The target is an acetyltransferase from Bacillaceae: MSLISSNRIILKNISGKDLDGLFRLYSDQEVMKFFGRTPAKSKQEVLEVIKQNIHMKEEGTGVRYAAYLKDKEDFVGIITLKRYNARNRRAEIDYIVSPEYQRKGLASEMLELFLEEVFREWNLERVSAYVFLENIPSWKLLEKFNFIREGILRHWTYVNGNFYDSYSYSLLSTEVK

The starting design was a 63-residue minibinder: NALDKIDYSGNLEAMMQIADLLIAGKLSEEEKQQVREMFESGELKPENEATADFAEVIFSLLQ

Structure prediction before any mutation:
Amino acid sequence: MSLISSNRIILKNISGKDLDGLFRLYSDQEVMKFFGRTPAKSKQEVLEVIKQNIHMKEEGTGVRYAAYLKDKEDFVGIITLKRYNARNRRAEIDYIVSPEYQRKGLASEMLELFLEEVFREWNLERVSAYVFLENIPSWKLLEKFNFIREGILRHWTYVNGNFYDSYSYSLLSTEVK
Amino acid sequence: NALDKIDYSGNLEAMMQIADLLIAGKLSEEEKQQVREMFESGELKPENEATADFAEVIFSLLQ
Repeated sequence: MSLISSNRIILKNISGKDLDGLFRLYSDQEVMKFFGRTPAKSKQEVLEVIKQNIHMKEEGTGVRYAAYLKDKEDFVGIITLKRYNARNRRAEIDYIVSPEYQRKGLASEMLELFLEEVFREWNLERVSAYVFLENIPSWKLLEKFNFIREGILRHWTYVNGNFYDSYSYSLLSTEVK
Repeated sequence: NALDKIDYSGNLEAMMQIADLLIAGKLSEEEKQQVREMFESGELKPENEATADFAEVIFSLLQ
């Protein structure tokens, strides 16, 4: 496994070690509200997330990293490359930060580290991100990293009987900080 | 024996089925030991990155 690290963060491929951290993250109602999912009720639902990651890696369509604090080895969150299209050199990204580590600059460190890695290693020209309109911290973070808002995807996500809009953001290779 | 119903011709797919049974609580302690022995004997082995990643899931669940 390649070492992908910053001052405070190390990114590691998702493994069985992450099952409990993933469950805490995916079972948190406030976290999932902006990620477009209902809270996980069992570790079996989280196992499906790990299975999807393995299929994604096997097919070469993406990668998911667990983020940890280097000094304490605490689980901070996850960051994902998905829907990779090699012909068009584009992919989609998403990320989730554990509530206890939000507002500490860790999401910025995760994103900076991840963008440097994936644009280089996956030969990307473009990444896309889709963020709920109400998830202000998330789309402000994207704009801090030079992502450009391209528009609104109306009724992009259906969850708990409701439709939600998302902003569509993109970043080009020449715009990476 | 639940392990006898698994198709072992696909290494990754067999591991995924074992993980499903483990997390659902459907393997006895004897069957869990049998899973450990399958890894020791090479009947199940991490031959590539995907199977190595999923073997870690199984090891975590066997605890």

The site centred on a target helix with a hydrophobic strip, L47, I50 and I54, bordered by polar and charged side chains. The binder met it with helix 1 (L12, M16, A19, D20, I23) and helix 3 (E49, D53, F54, V57). All structures and binding effects here were computed, not measured. Each round edited the incumbent, meaning the best design so far.

In round 1, G10N, A24K and S60K were predicted to harm binding. Of the original residues, only A24 even grazed the target, at Q44. The variant had no reliable docked structure, and so little contact does not explain the loss.

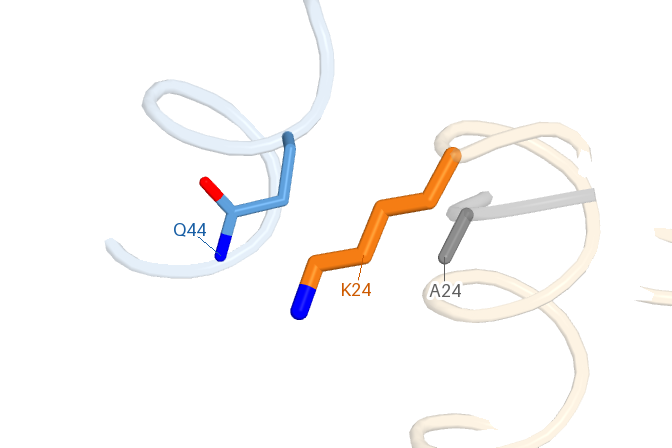
A24K beside target Q44, with the old side chain gray, the new one orange and the target blue. Dashes in these pictures mark polar contacts in a single prediction; only those that persist from model to model count as bonds in the text.

Introducing I23Y, E56H and V57T in round 2 lowered predicted affinity and left the pose uncertain. I23 had rested against target K43, Q44 and L47, and V57 against target G16 and I50. A bulky ring and a polar threonine may have suited those spots poorly.

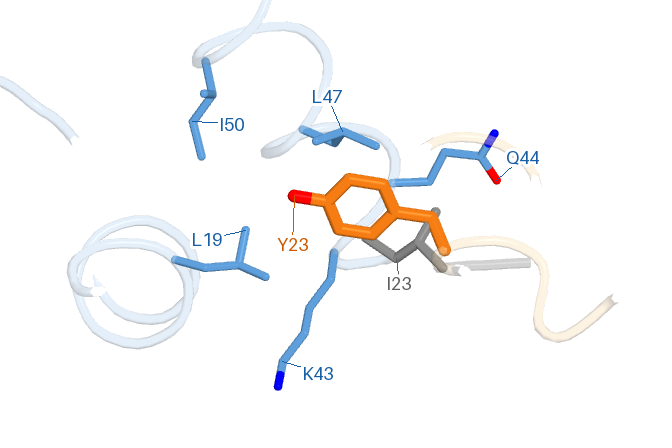
I23Y overlaid on the earlier pose, near target K43, Q44 and L47.

For round 3's D20T, E49D and L61Q, the computed binding outlook was negative, with no dependable placement. D20 and E49 had formed salt bridges to target K51 and K57, so removing one charge and shortening the other's reach could have mattered.

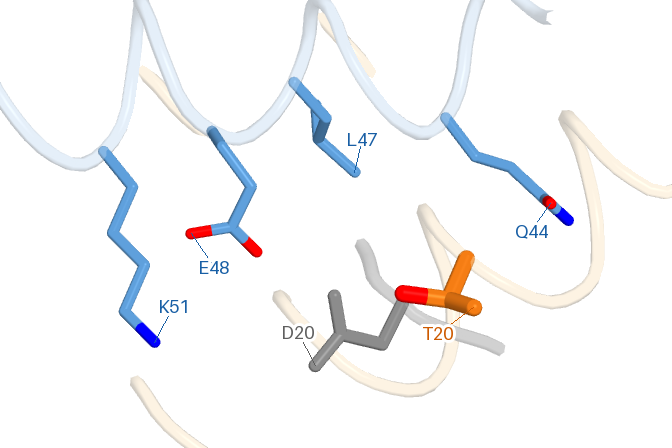
D20T with target Q44, L47, E48 and K51.

According to the prediction, round 4's M16V and S60Q made the binder worse at holding the target. M16 had lain against target K51 and H55, while S60 had no stable partner. Valine has less reach, but without a trustworthy pose the cause stayed open.

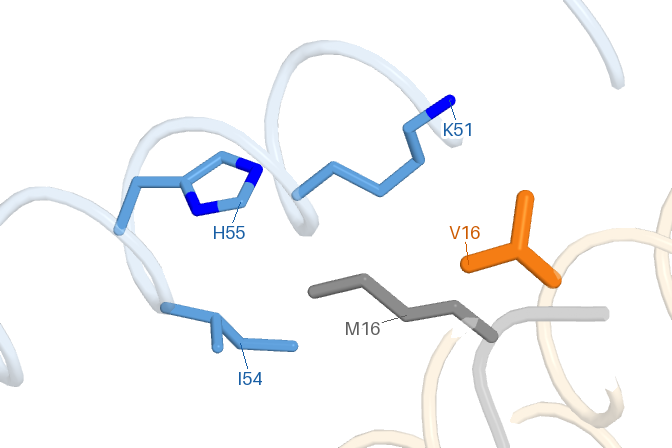
M16V with target K51, I54 and H55.

In round 5, E30D and S60Q were inconsequential for predicted binding, and neither was kept. Binder position 30 stayed out of contact, and Q60 only brushed target G16 and K17. That pointed to M16V as the likelier problem in round 4.

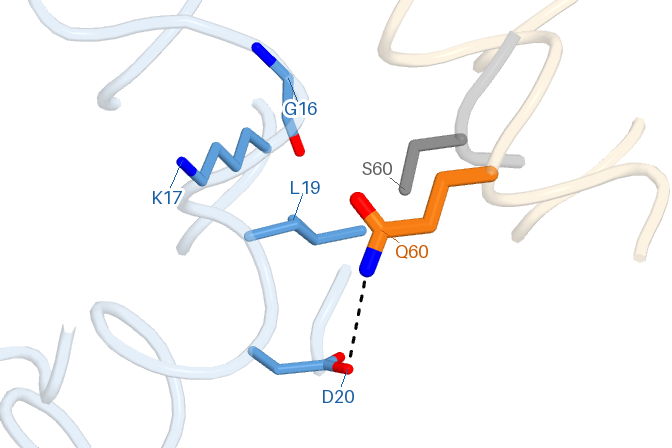
S60Q near target G16, K17, L19 and D20.

Putting in I23Y, E49Y and F54K for round 6 reduced modelled affinity, and no clear pose emerged. F54 had covered target L47, I50, K51 and I54, probably an unwelcoming surface for lysine. E49Y also removed the charge that paired with target K57.

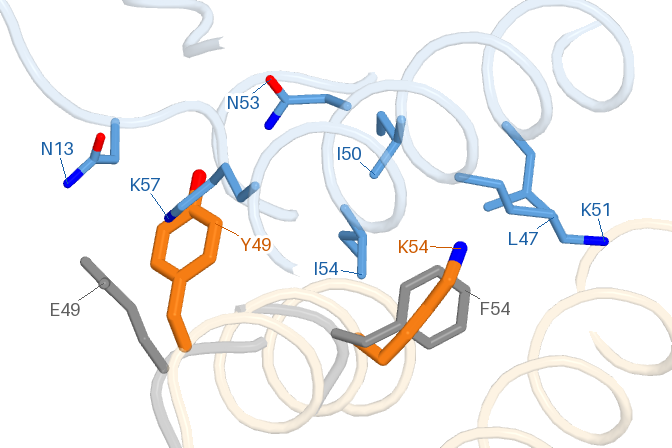
E49Y and F54K overlaid on the earlier pose, near target L47, I50, I54 and K57.

With A24E, A50S and F59M in round 7, the binding forecast was negative and the docking unresolved. A24 and A50 had only skimmed target Q44 and I54, and F59 had no lasting contact, so the interface offered little explanation.

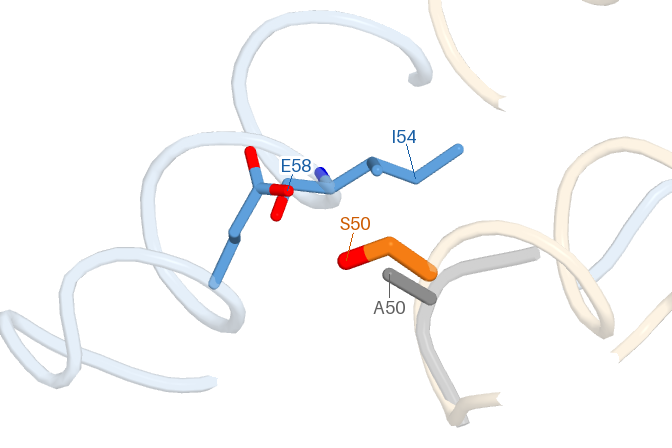
A50S overlaid on the earlier pose, beside target I54 and E58.

Round 8's D20E, D53I and S60Q were predicted to improve the binder's hold, and all entered the incumbent. D53I traded a salt bridge with target K57 for packing against target S15 and I54, plausibly extending the hydrophobic interface. D20E exchanged its bridge to target K51 for contact with target Q44, still near the like-charged target E48. Q60 settled against target K17. Elsewhere, binder A50 gained target I54 and binder M16 lost target H55. No single edit can take the credit.

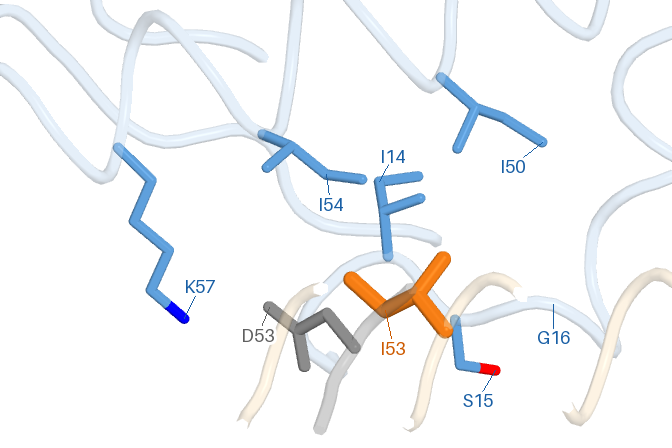
D53I with target S15, I50, I54 and K57.

In round 9, I23W, E49W and A50F were very harmful to predicted binding, leaving no credible pose. Large rings may have crowded target K43 and L47, where I23 had sat, and target I54, where A50 had sat. The acid facing target K57 was gone too.

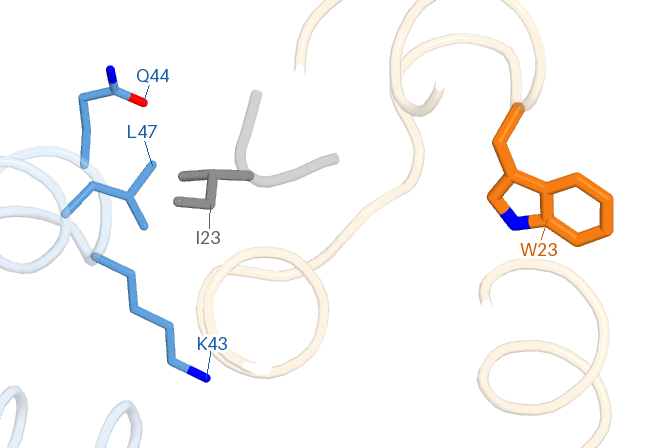
I23W overlaid on the earlier pose, near target K43, Q44 and L47.

Introducing I23E, E56N and L61V in round 10 sharply lowered predicted affinity. In the incumbent, E56 hydrogen-bonded to the backbone of target G16, and L61 leaned on target L19. The new contacts could not be established, but both replacements were shorter, and I23E would put a charge beside the greasy target L47.

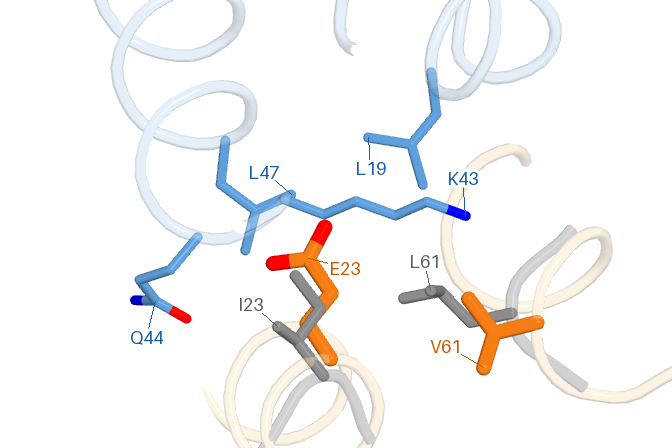
I23E and L61V overlaid on the earlier pose, near target L19, K43 and L47.

The computed outlook for round 11's A50S, V57M and Q60S was strongly negative, with the pose in doubt. The original residues had touched target I54, G16 and K17, respectively. Added polarity at the first, extra bulk at the second or lost reach at the third could each have contributed.

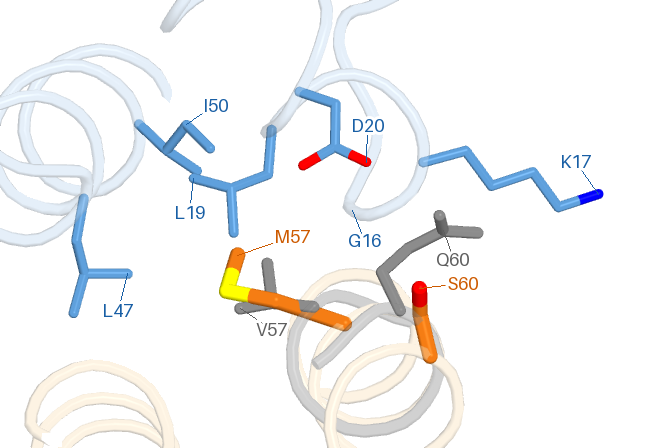
V57M and Q60S with target G16, K17, L19 and I50.

According to the prediction, A50L, Q60Y and L61M in round 12 made the binder far worse at holding the target. Each put a larger or longer side chain at an existing contact, with target I54, K17 and L19 respectively. Crowding is plausible, though no reliable structure showed it.

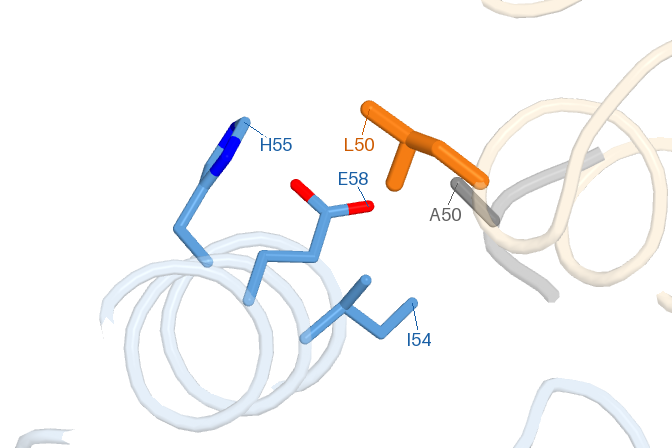
A50L with target I54, H55 and E58.

In round 13, N11S, E47D and F54M were highly beneficial for predicted binding and were carried forward. In the incumbent, F54 had contacted target I50, K51 and I54; M54 lay against target L47 and I54. Binder V57 picked up target I50, while binder E20 and A50 lost their packing against target Q44 and I54. Flexible methionine may have fitted the strip better than a rigid ring. Binder positions 11 and 47 had no steady contact before or after, but could have helped indirectly.

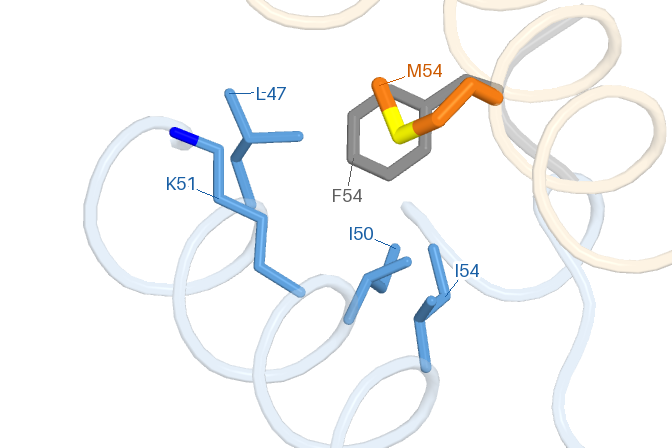
F54M with target L47, I50, K51 and I54.

Adding E56K and L61I in round 14 greatly reduced expected affinity and left the binder without a convincing placement. E56 had sat against target G16 and K17, where a lysine might be repelled. Isoleucine's branching may also have disturbed the fit against target L19.

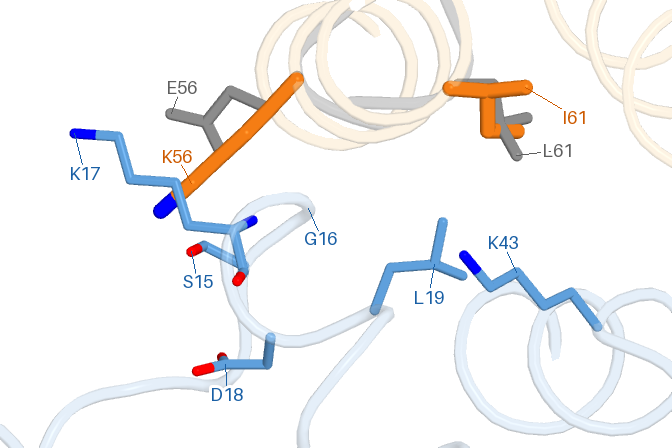
E56K and L61I overlaid on the earlier pose, near target G16, K17 and L19.

For L12Y and M16V in round 15, the predicted outlook was positive, and both joined the incumbent. L12 had by then only grazed target E58, whereas Y12 lay against target I54, which binder M54 let go. V16 kept methionine's contact with target K51. Binder E20 gained a hydrogen bond to target Q44 and lost a bridge to target K51 that had re-formed. M16V had been part of a loss in round 4, so its effect probably depended on context; perhaps the larger Y12 compensated.

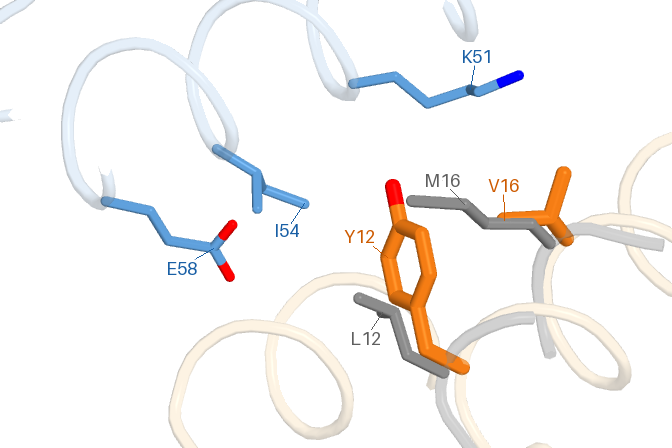
L12Y and M16V with target K51, I54 and E58.

Round 16's A19Y, E20Y and L61W were predicted to weaken the binder's hold severely, and the docking was unreliable. Aromatics may have been too large where A19 met target L47 and L61 met target L19. E20Y also replaced the side chain hydrogen-bonded to target Q44.

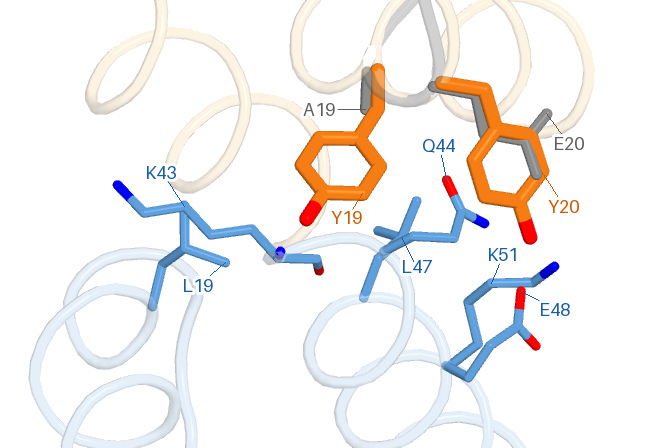
A19Y and E20Y overlaid on the earlier pose, near target Q44, L47, E48 and K51.

The best design came from round 15 and was predicted to bind far better than the start, with a confidently modelled interface. It carried N11S, L12Y, M16V, D20E, E47D, D53I, F54M and S60Q: NALDKIDYSGSYEAMVQIAELLIAGKLSEEEKQQVREMFESGELKPDNEATAIMAEVIFQLLQ

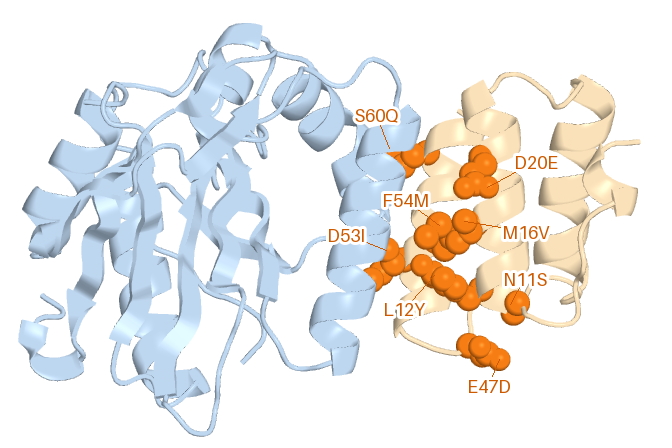
The final complex, with the target pale blue, the binder pale orange and side chains that differ from the start as orange spheres.

For this target, the predictions favored mostly modest-sized hydrophobic side chains: binder A19, I23 and M54 on target L47, binder I53 and the larger Y12 on target I54, binder V57 on target I50 and L19, and binder L61 on target L19. Binder V16 sufficed against target K51 in that setting. Around the rim they favored long polar side chains, with binder E20 at target Q44, binder E49 at target K57, binder E56 at the backbone of target G16, and binder Q60 at target K17.

They disfavored sets of edits that put aromatics at binder positions 19, 23, 50 or 61, placed charges at 23 or 54, or replaced binder E49, E56, V57 or L61. Because the edits came in groups, these are leads to test singly, and an edit from a losing set may deserve another try once its neighbours have changed.